# Designing a nanobody against a DUF2794 protein

An arginine sits at the start of a helix on the target, a DUF2794 domain-containing protein from Pseudomonadota. It offers a binder a charged tip, a long hydrocarbon stem and a backbone that can form hydrogen bonds. The site also takes in more of that helix, the loop before it and nearby strands.

Target sequence: MNGRTVFFERPELDRLLRFYGRMVAAGEWRDYALDALPDRALFSVYRRTSEAPLFQIEKRPEEARKNGAYSVRAVDGRILRRGHELERVLAVLEPKRMRVVGD

Starting nanobody: EVQLLESGGGLVQPGGSLRLSCAASGFTIDDYDMSWVRQAPGKGPEWVSGIFASTGFTYYARSVKGRFTISRDNSKNTLYLQMNSLRAEDTAVYYCARQPDGDTIVANLEDFPYRGQGTLVTVSS

Backbone model:
């Protein structure tokens, strides 16, 4: 469909929102937003509401046959990870392991 | 028969608030993912917000996040959109829509299996 809007599927959106919830609980993220665009879907993560996003998780179905439909972009536009599996792409955003010594 | 009836639109000044309602009949509102979609004059439709059926989790488009709140009252079989801090660019016809079954979530108004006739919100000084 020419000009069709791309969006996340229910399982994808569910995983994104669950991942987001964990990161909010860890104090890393404050807010998110979704975009349904003609060629991609975006899940944007914010430090504060209405600021520039910290990261954007992007789905481009046309890239699925190449290096993968999913990617994570930093605020400067650099792609931190691209891949075929959403979970693996999201892993780039996991915080480093907590230090568990002498707490 | 499945019906969705929007109400609550009107003329409001910038910075103002409105609450849209969507009375559902022919189905139970919390059995289906629901969305609000809007269409500004001369523009294509823009998905605004959604709510998951089973969990009640809500999610929002960038343009409205932090200002709009989707909710439902299952006892009244009604979906709501609370719109705060309204801006001129929020002027549009707002549609209440039921998402299709299965894994697909749609954003284009024409792709929703059921939607209302819309209610007009005009934000103007």
């Amino acid at each position: 469909m020419n000009g069709r809007t791309v969006f996340f599927e229910r399982p994808e959106l569910d995983r994104l929102l669950r991942f987001y919830g964990r990161m909010v609980a860890a104090g890393e993220w404050r807010d998110y937003a979704l975009d349904a665009l003609p060629d991609r879907a975006l899940f944007s993560v914010y430090r504060r509401t209405s600021e520039a996003p910290l990261f954007q998780i992007e789905k481009r179905p046309e890239e699925a046959r190449k290096n993968g439909a999913y990617s994570v972009r930093a605020v400067d536009g650099r792609i931190l990870r691209r891949g075929h599996e959403l979970e693996r792409v999201l892993a780039v955003l996991e915080p480093k392991r907590m230090r568990v010594v002498g707490d | 028969e499945v019906q969705l009836l929007e109400s609550g639109g009107g003329l409001v000044q910038p910075g103002g608030s409105l609450r849209l309602s969507c009375a559902a009949s022919g189905f139970t509102i919390d059995d289906y993912d629901m969305s609000w979609v809007r269409q500004a004059p001369g523009k294509g439709p823009e998905w605004v917000s959604g709510i998951f059926a089973s969990t009640g989790f809500t999610y929002y488009a960038r343009s409205v996040k932090g200002r709009f709140t989707i909710s439902r009252d299952n006892s009244k079989n009604t979906l709501y959109l609370q719109m705060n801090s309204l801006r001129a660019e929020d002027t549009a016809v707002y549609y209440c829509a039921r998402q299709p079954d299965g894994d697909t979530i749609v954003a284009n108004l024409e792709d929703f299996p059921y939607r209302g006739q819309g209610t007009l919100v005009t934000v103007s000084s």

All structures and outcomes here come from computer models, and none has been measured. Each step mutates the running best, which at first is the starting nanobody. Residues are numbered sequentially along each chain, without an antibody numbering scheme.

Step 1. The binder takes Ser54Val in CDR2 and Ile105Arg in CDR3. Ser54 has no lasting contact, while Ile105 rests against the target's Phe7, Glu9, Arg10 and Leu13. Relative to the running best, the pair is predicted to bind worse, and it is dropped. No reliable binding geometry emerges. A positive charge beside Arg10 and hydrophobic side chains is a plausible cause, though the valine may contribute.

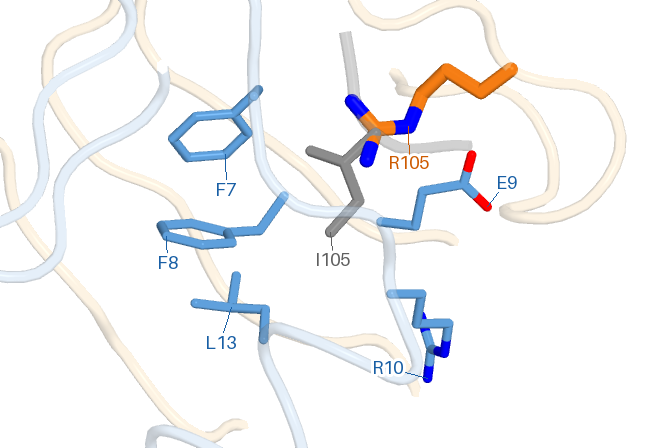
Ile105Arg overlaid on the earlier pose near Phe7, Glu9, Arg10 and Leu13, with the old side chain gray, the new one orange and target residues blue. Dashes in these pictures mark polar contacts in a single prediction; only those that persist from model to model count as bonds in the text.

Step 2. Phe52Leu comes with Asp111Tyr. The binder's Phe52 lies on Leu13, Asp14 and Leu17 of the target helix, and Asp111 has no steady partner. The predicted affinity trails that of the running best, so neither is kept. The model cannot place this variant with confidence. Leucine may cover the helix less well than a flat ring, but the two mutations' effects cannot be separated.

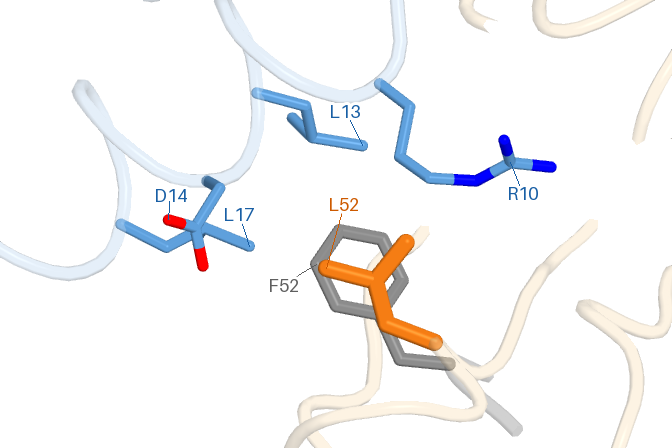
Phe52Leu beside the target's Arg10, Leu13, Asp14 and Leu17.

Step 3. Asp33Tyr in CDR1 is paired with Ala107Tyr in CDR3. Asp33 forms a salt bridge with the target's Arg10, and Ala107 only grazes its Thr5. Here the mutations lower predicted binding and are discarded. The pose is uncertain, and either the lost charge pairing or the added bulk could be responsible.

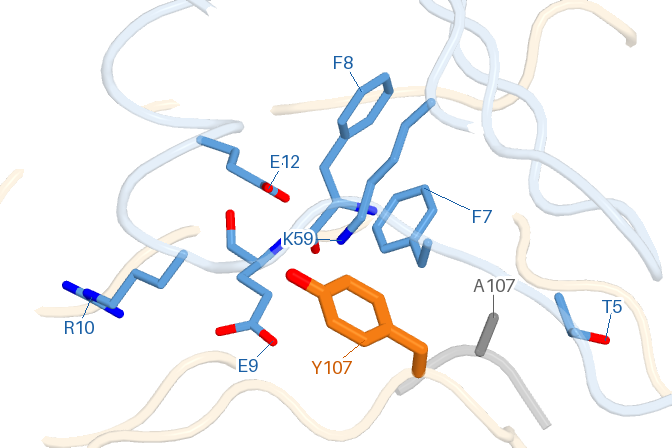
Ala107Tyr overlaid on the earlier pose, with target residues including Thr5, Phe7 and Glu9.

Step 4. Next come Phe57Met and Ala107Ser. Phe57, in CDR2, has no stable hold on the target, and Ala107 just reaches the target's Thr5. The pair is predicted to bind better than the running best and takes its place. Met57 now leans on the target's Leu17, while Ser107 hydrogen-bonds to Thr5 and meets Phe7. Flexible methionine may reach the helix more easily than a rigid ring, and serine may fill a small gap, but neither can be credited alone.

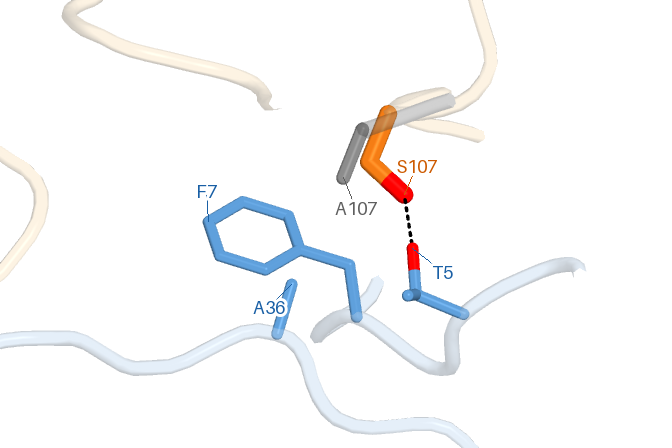
Ala107Ser with the target's Thr5, Phe7 and Ala36.

Step 5. Asp33Tyr returns by itself, replacing the salt-bridge partner of the target's Arg10. Its modelled affinity falls far below that of the running best, and aspartate stays. No dependable pose is found. Since this is the only change, it suggests that a negative charge facing Arg10 matters, and that a large neutral ring is a poor substitute.

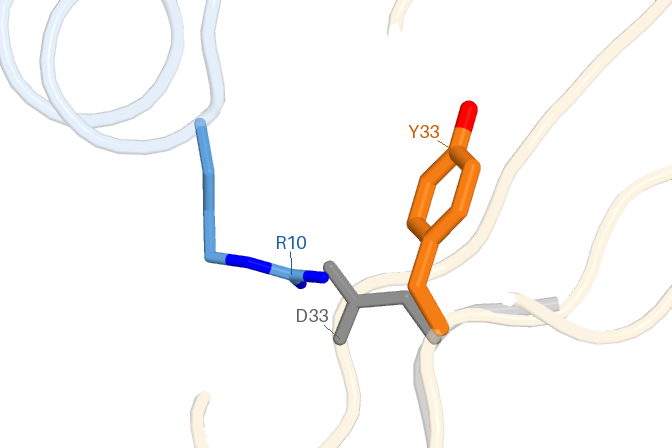
Asp33Tyr overlaid on the earlier pose beside the target's Arg10.

Step 6. CDR3 takes Asp103Gln and Asn108Tyr. Asp103 shares a backbone hydrogen bond with the target's Arg10 and touches Pro11, while Asn108 lies against the target's Arg4 and bonds to the backbone of Thr5. Here the pair is expected to weaken binding and is set aside. With no trustworthy pose, the cause is unclear, although larger side chains might crowd this loop against the target.

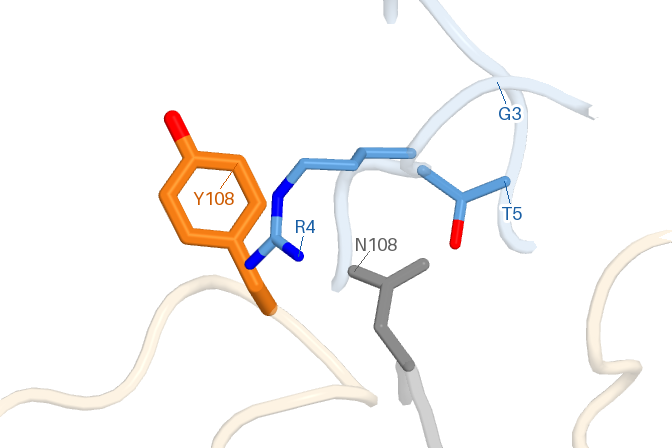
Asn108Tyr overlaid on the earlier pose near the target's Gly3, Arg4 and Thr5.

Step 7. Thr55Ser and Asn108Gly both trim side chains. Thr55 brushes the target's Arg18, and Asn108 contacts its Arg4 and Thr5. Predicted binding is about the same as for the running best, which stands. Ser55 still brushes Arg18, but Gly108 lets go of the target. Elsewhere, the binder's Met57 gains Arg18, its Tyr59 loses Tyr32, and its Tyr60 switches a backbone hydrogen bond from Leu34 to Tyr32. Asn108's contacts seem dispensable, unless these shifts compensate.

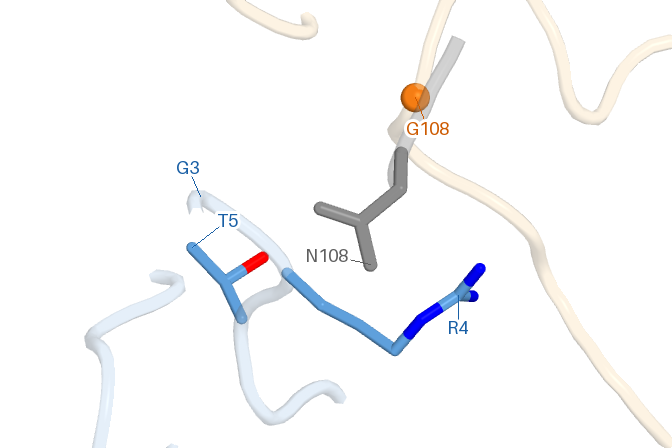
Asn108Gly with the target's Gly3, Arg4 and Thr5.

Step 8. Gly56Ala adds a methyl group at a CDR2 position with no regular target contact. The computed affinity roughly equals that of the running best, so glycine remains. Alanine finds no partner either, and the binder's Tyr60 loses its backbone bond to the target's Leu34. The methyl appears to be tolerated without adding anything.

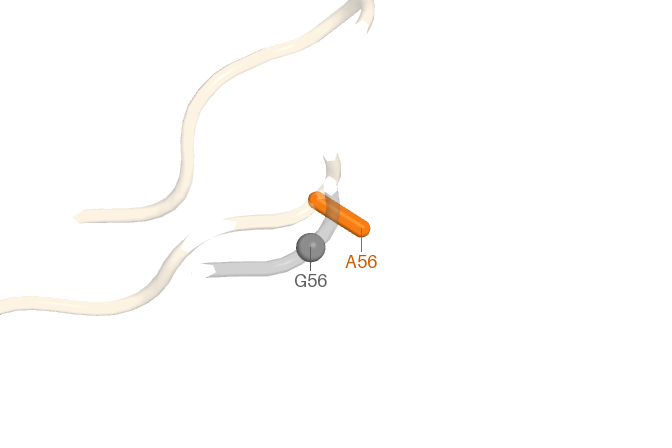
Gly56Ala, with no target residue near enough to draw.

Step 9. Ile105Trp enlarges the side chain that sits among the target's Phe7, Glu9, Arg10 and Leu13. Here the mutation lowers predicted binding, and isoleucine is retained. The variant settles into no convincing pose. Together with the arginine variant in step 1, this suggests a hydrophobic spot with limited room, suited to a compact side chain.

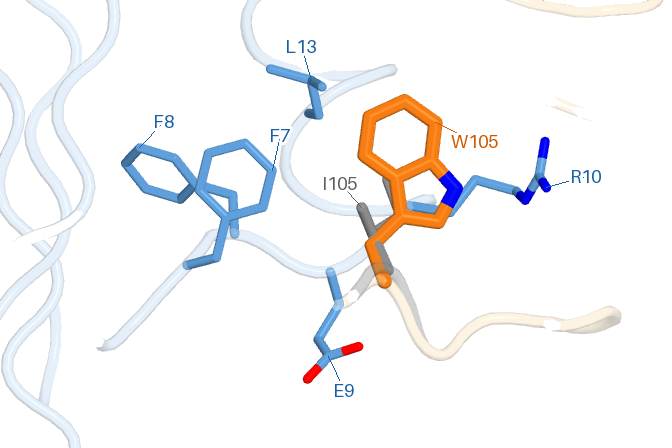
Ile105Trp among the target's Phe7, Phe8, Glu9, Arg10 and Leu13.

Step 10. Asp111Thr changes a CDR3 residue that, in the running best, forms a salt bridge with the target's Arg4. The variant is predicted to bind about as well, and it is not adopted. Thr111 hardly reaches Arg4, and the binder's Tyr59 and Tyr60 shift their contacts as in step 7. This salt bridge seems to be worth little, perhaps because water competes for charges at the edge of an interface.

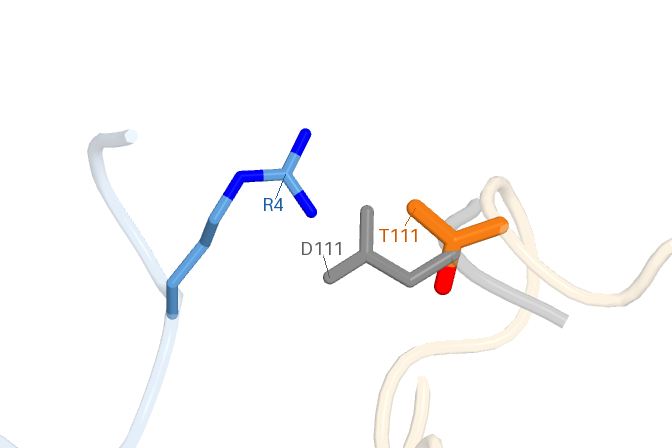
Asp111Thr beside the target's Arg4.

Step 11. Tyr59Gln is combined with Asp111Gln. Tyr59, in CDR2, spans the target's Phe7, Leu13, Leu17, Tyr32 and Leu34, while Asp111 pairs with its Arg4. The expected affinity trails that of the running best by a wide margin, and both mutations are dropped. The model gives no firm placement. Because position 111 tolerates threonine, suspicion falls on the loss of the ring that covers this hydrophobic patch, though Tyr59Gln is not tested alone.

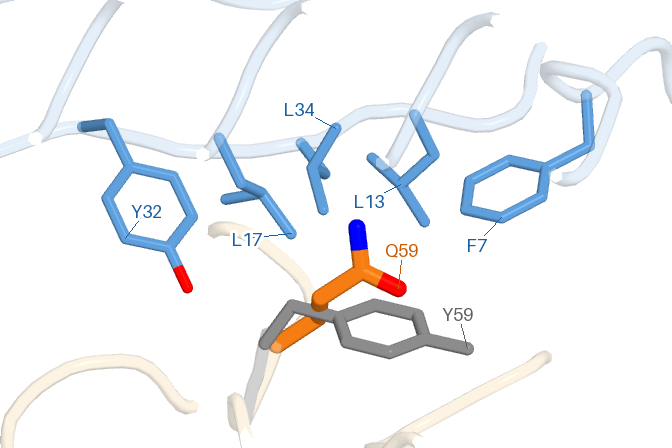
Tyr59Gln overlaid on the earlier pose among the target's Phe7, Leu13, Leu17, Tyr32 and Leu34.

Step 12. Ser54Gly removes a side chain that makes no consistent contact. Here the mutation raises predicted binding and joins the running best. Glycine has no contact of its own, but the binder's nearby Phe52 trades the target's Leu17 for Arg10. Tyr59 and Tyr60 also shift as in step 7, which brought no net gain there. Glycine may let CDR2 bend so that Phe52 sits better, although the contacts do not establish this.

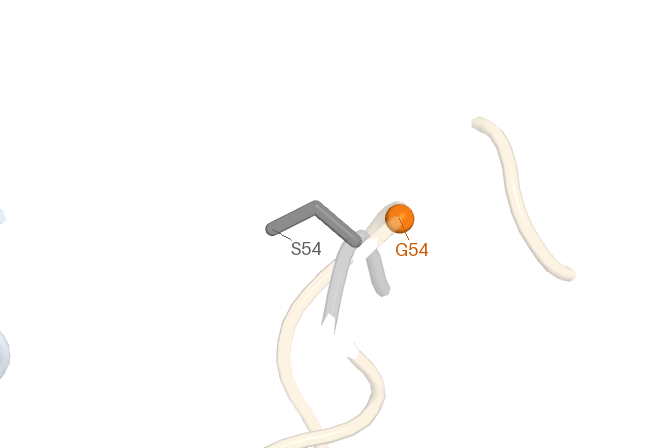
Ser54Gly, with no target residue within drawing range.

Step 13. Phe52Lys replaces the ring now resting on the target's Arg10, Leu13 and Asp14. Relative to the running best, it is predicted to bind far worse, and it is rejected. No credible pose results. Lysine could in principle pair with Asp14, but it probably gives up too much packing surface while bringing a like charge close to Arg10.

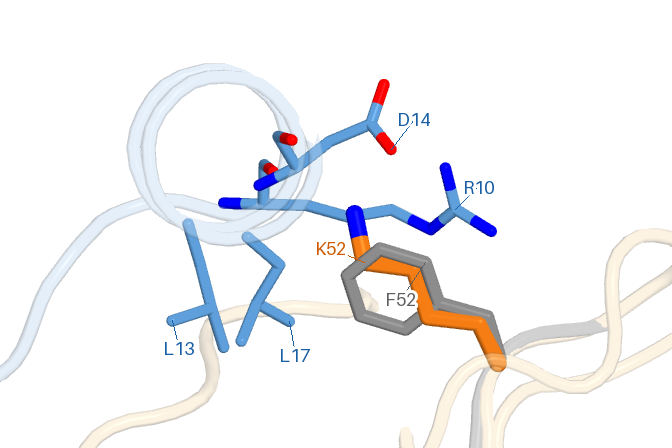
Phe52Lys overlaid on the earlier pose near the target's Arg10, Leu13, Asp14 and Leu17.

Step 14. Ser107Val puts a branched hydrocarbon in place of the serine that hydrogen-bonds to the target's Thr5. The modelled affinity exceeds that of the running best, so valine is carried forward. It presses against the target's Phe7, which serine had ceased to do. The binder's Trp47 loses contact with Leu34, and its Asn108 stops packing against Arg4. Modest hydrophobic contact with Phe7 seems to outweigh a hydrogen bond that water could also supply.

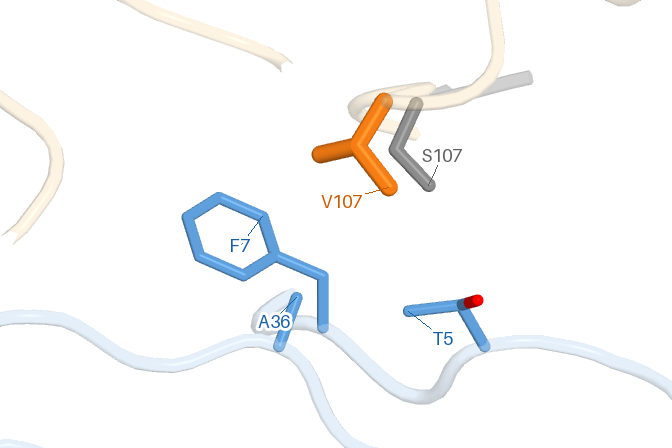
Ser107Val with the target's Thr5, Phe7 and Ala36.

Step 15. Phe52Trp offers a larger aromatic group where phenylalanine meets the target's Arg10, Leu13 and Asp14. Here the mutation reduces computed binding, and phenylalanine stays. Tryptophan touches the same residues, so the contacts do not explain the drop. Its extra bulk may fit the helix less comfortably.

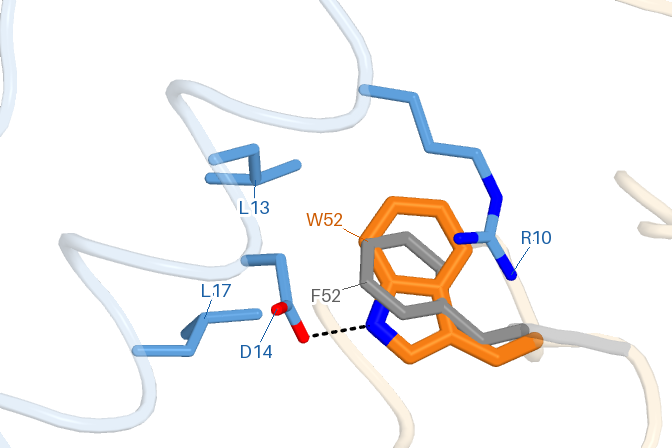
Phe52Trp against the target's Arg10, Leu13, Asp14 and Leu17.

Step 16. Met57Ile puts a branched side chain where methionine lies along the target's Leu17 and Arg18. It is expected to bind about the same as the running best, which is left unchanged. Ile57 keeps Leu17 and gives up Arg18, suggesting that the Arg18 contact adds little.

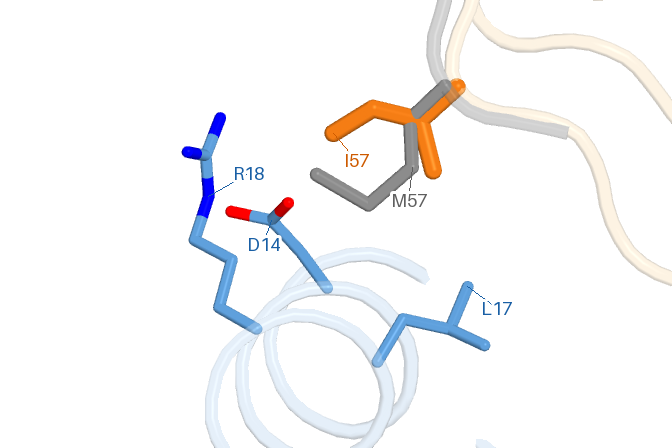
Met57Ile with the target's Asp14, Leu17 and Arg18.

The best design overall is the one from step 14. It differs from the start by Ser54Gly, Phe57Met and Ala107Val, and it is predicted to bind far better, with a confidently modelled interface.

Final nanobody: EVQLLESGGGLVQPGGSLRLSCAASGFTIDDYDMSWVRQAPGKGPEWVSGIFAGTGMTYYARSVKGRFTISRDNSKNTLYLQMNSLRAEDTAVYYCARQPDGDTIVVNLEDFPYRGQGTLVTVSS

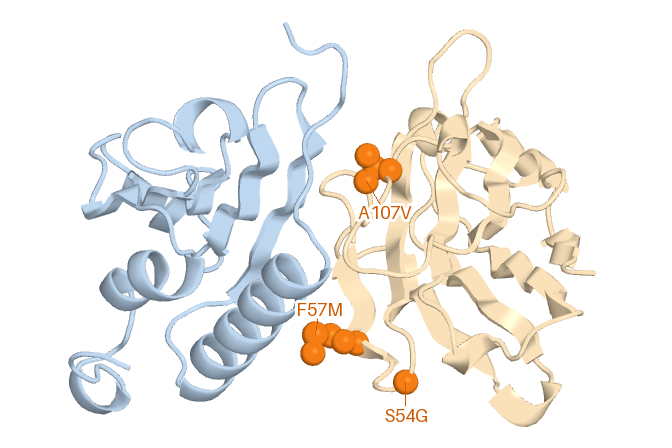
The final complex, with the target pale blue, the binder pale orange and side chains that differ from the start as orange spheres.

The predictions favor a binder that surrounds the target's Arg10, with the negative charge of Asp33, a backbone hydrogen bond from Asp103, and packing from Phe52 and Ile105. On the neighboring hydrophobic surface, they favor the binder's aromatic Tyr59 over Leu13, Leu17 and Leu34, valine at 107 against Phe7, and methionine or isoleucine at 57 against Leu17. Glycine is preferred at 54, apparently for loop shape.

The binder's framework also takes part, though no step tests it: Trp47 meets the target's Phe7, Tyr60 bonds to its Tyr32, and Arg62 and Lys65 pair with its Asp35 and Asp31. Binder positions 55, 56, 108 and 111 appear to accept small residues. The predictions argue against trading the acid at 33 for a bulky neutral ring, placing tryptophan at 52 or 105, or putting a positive charge at 52. Less certainly, because those mutations come in pairs, they also disfavor a positive charge at 105 and the loss of the ring at 59.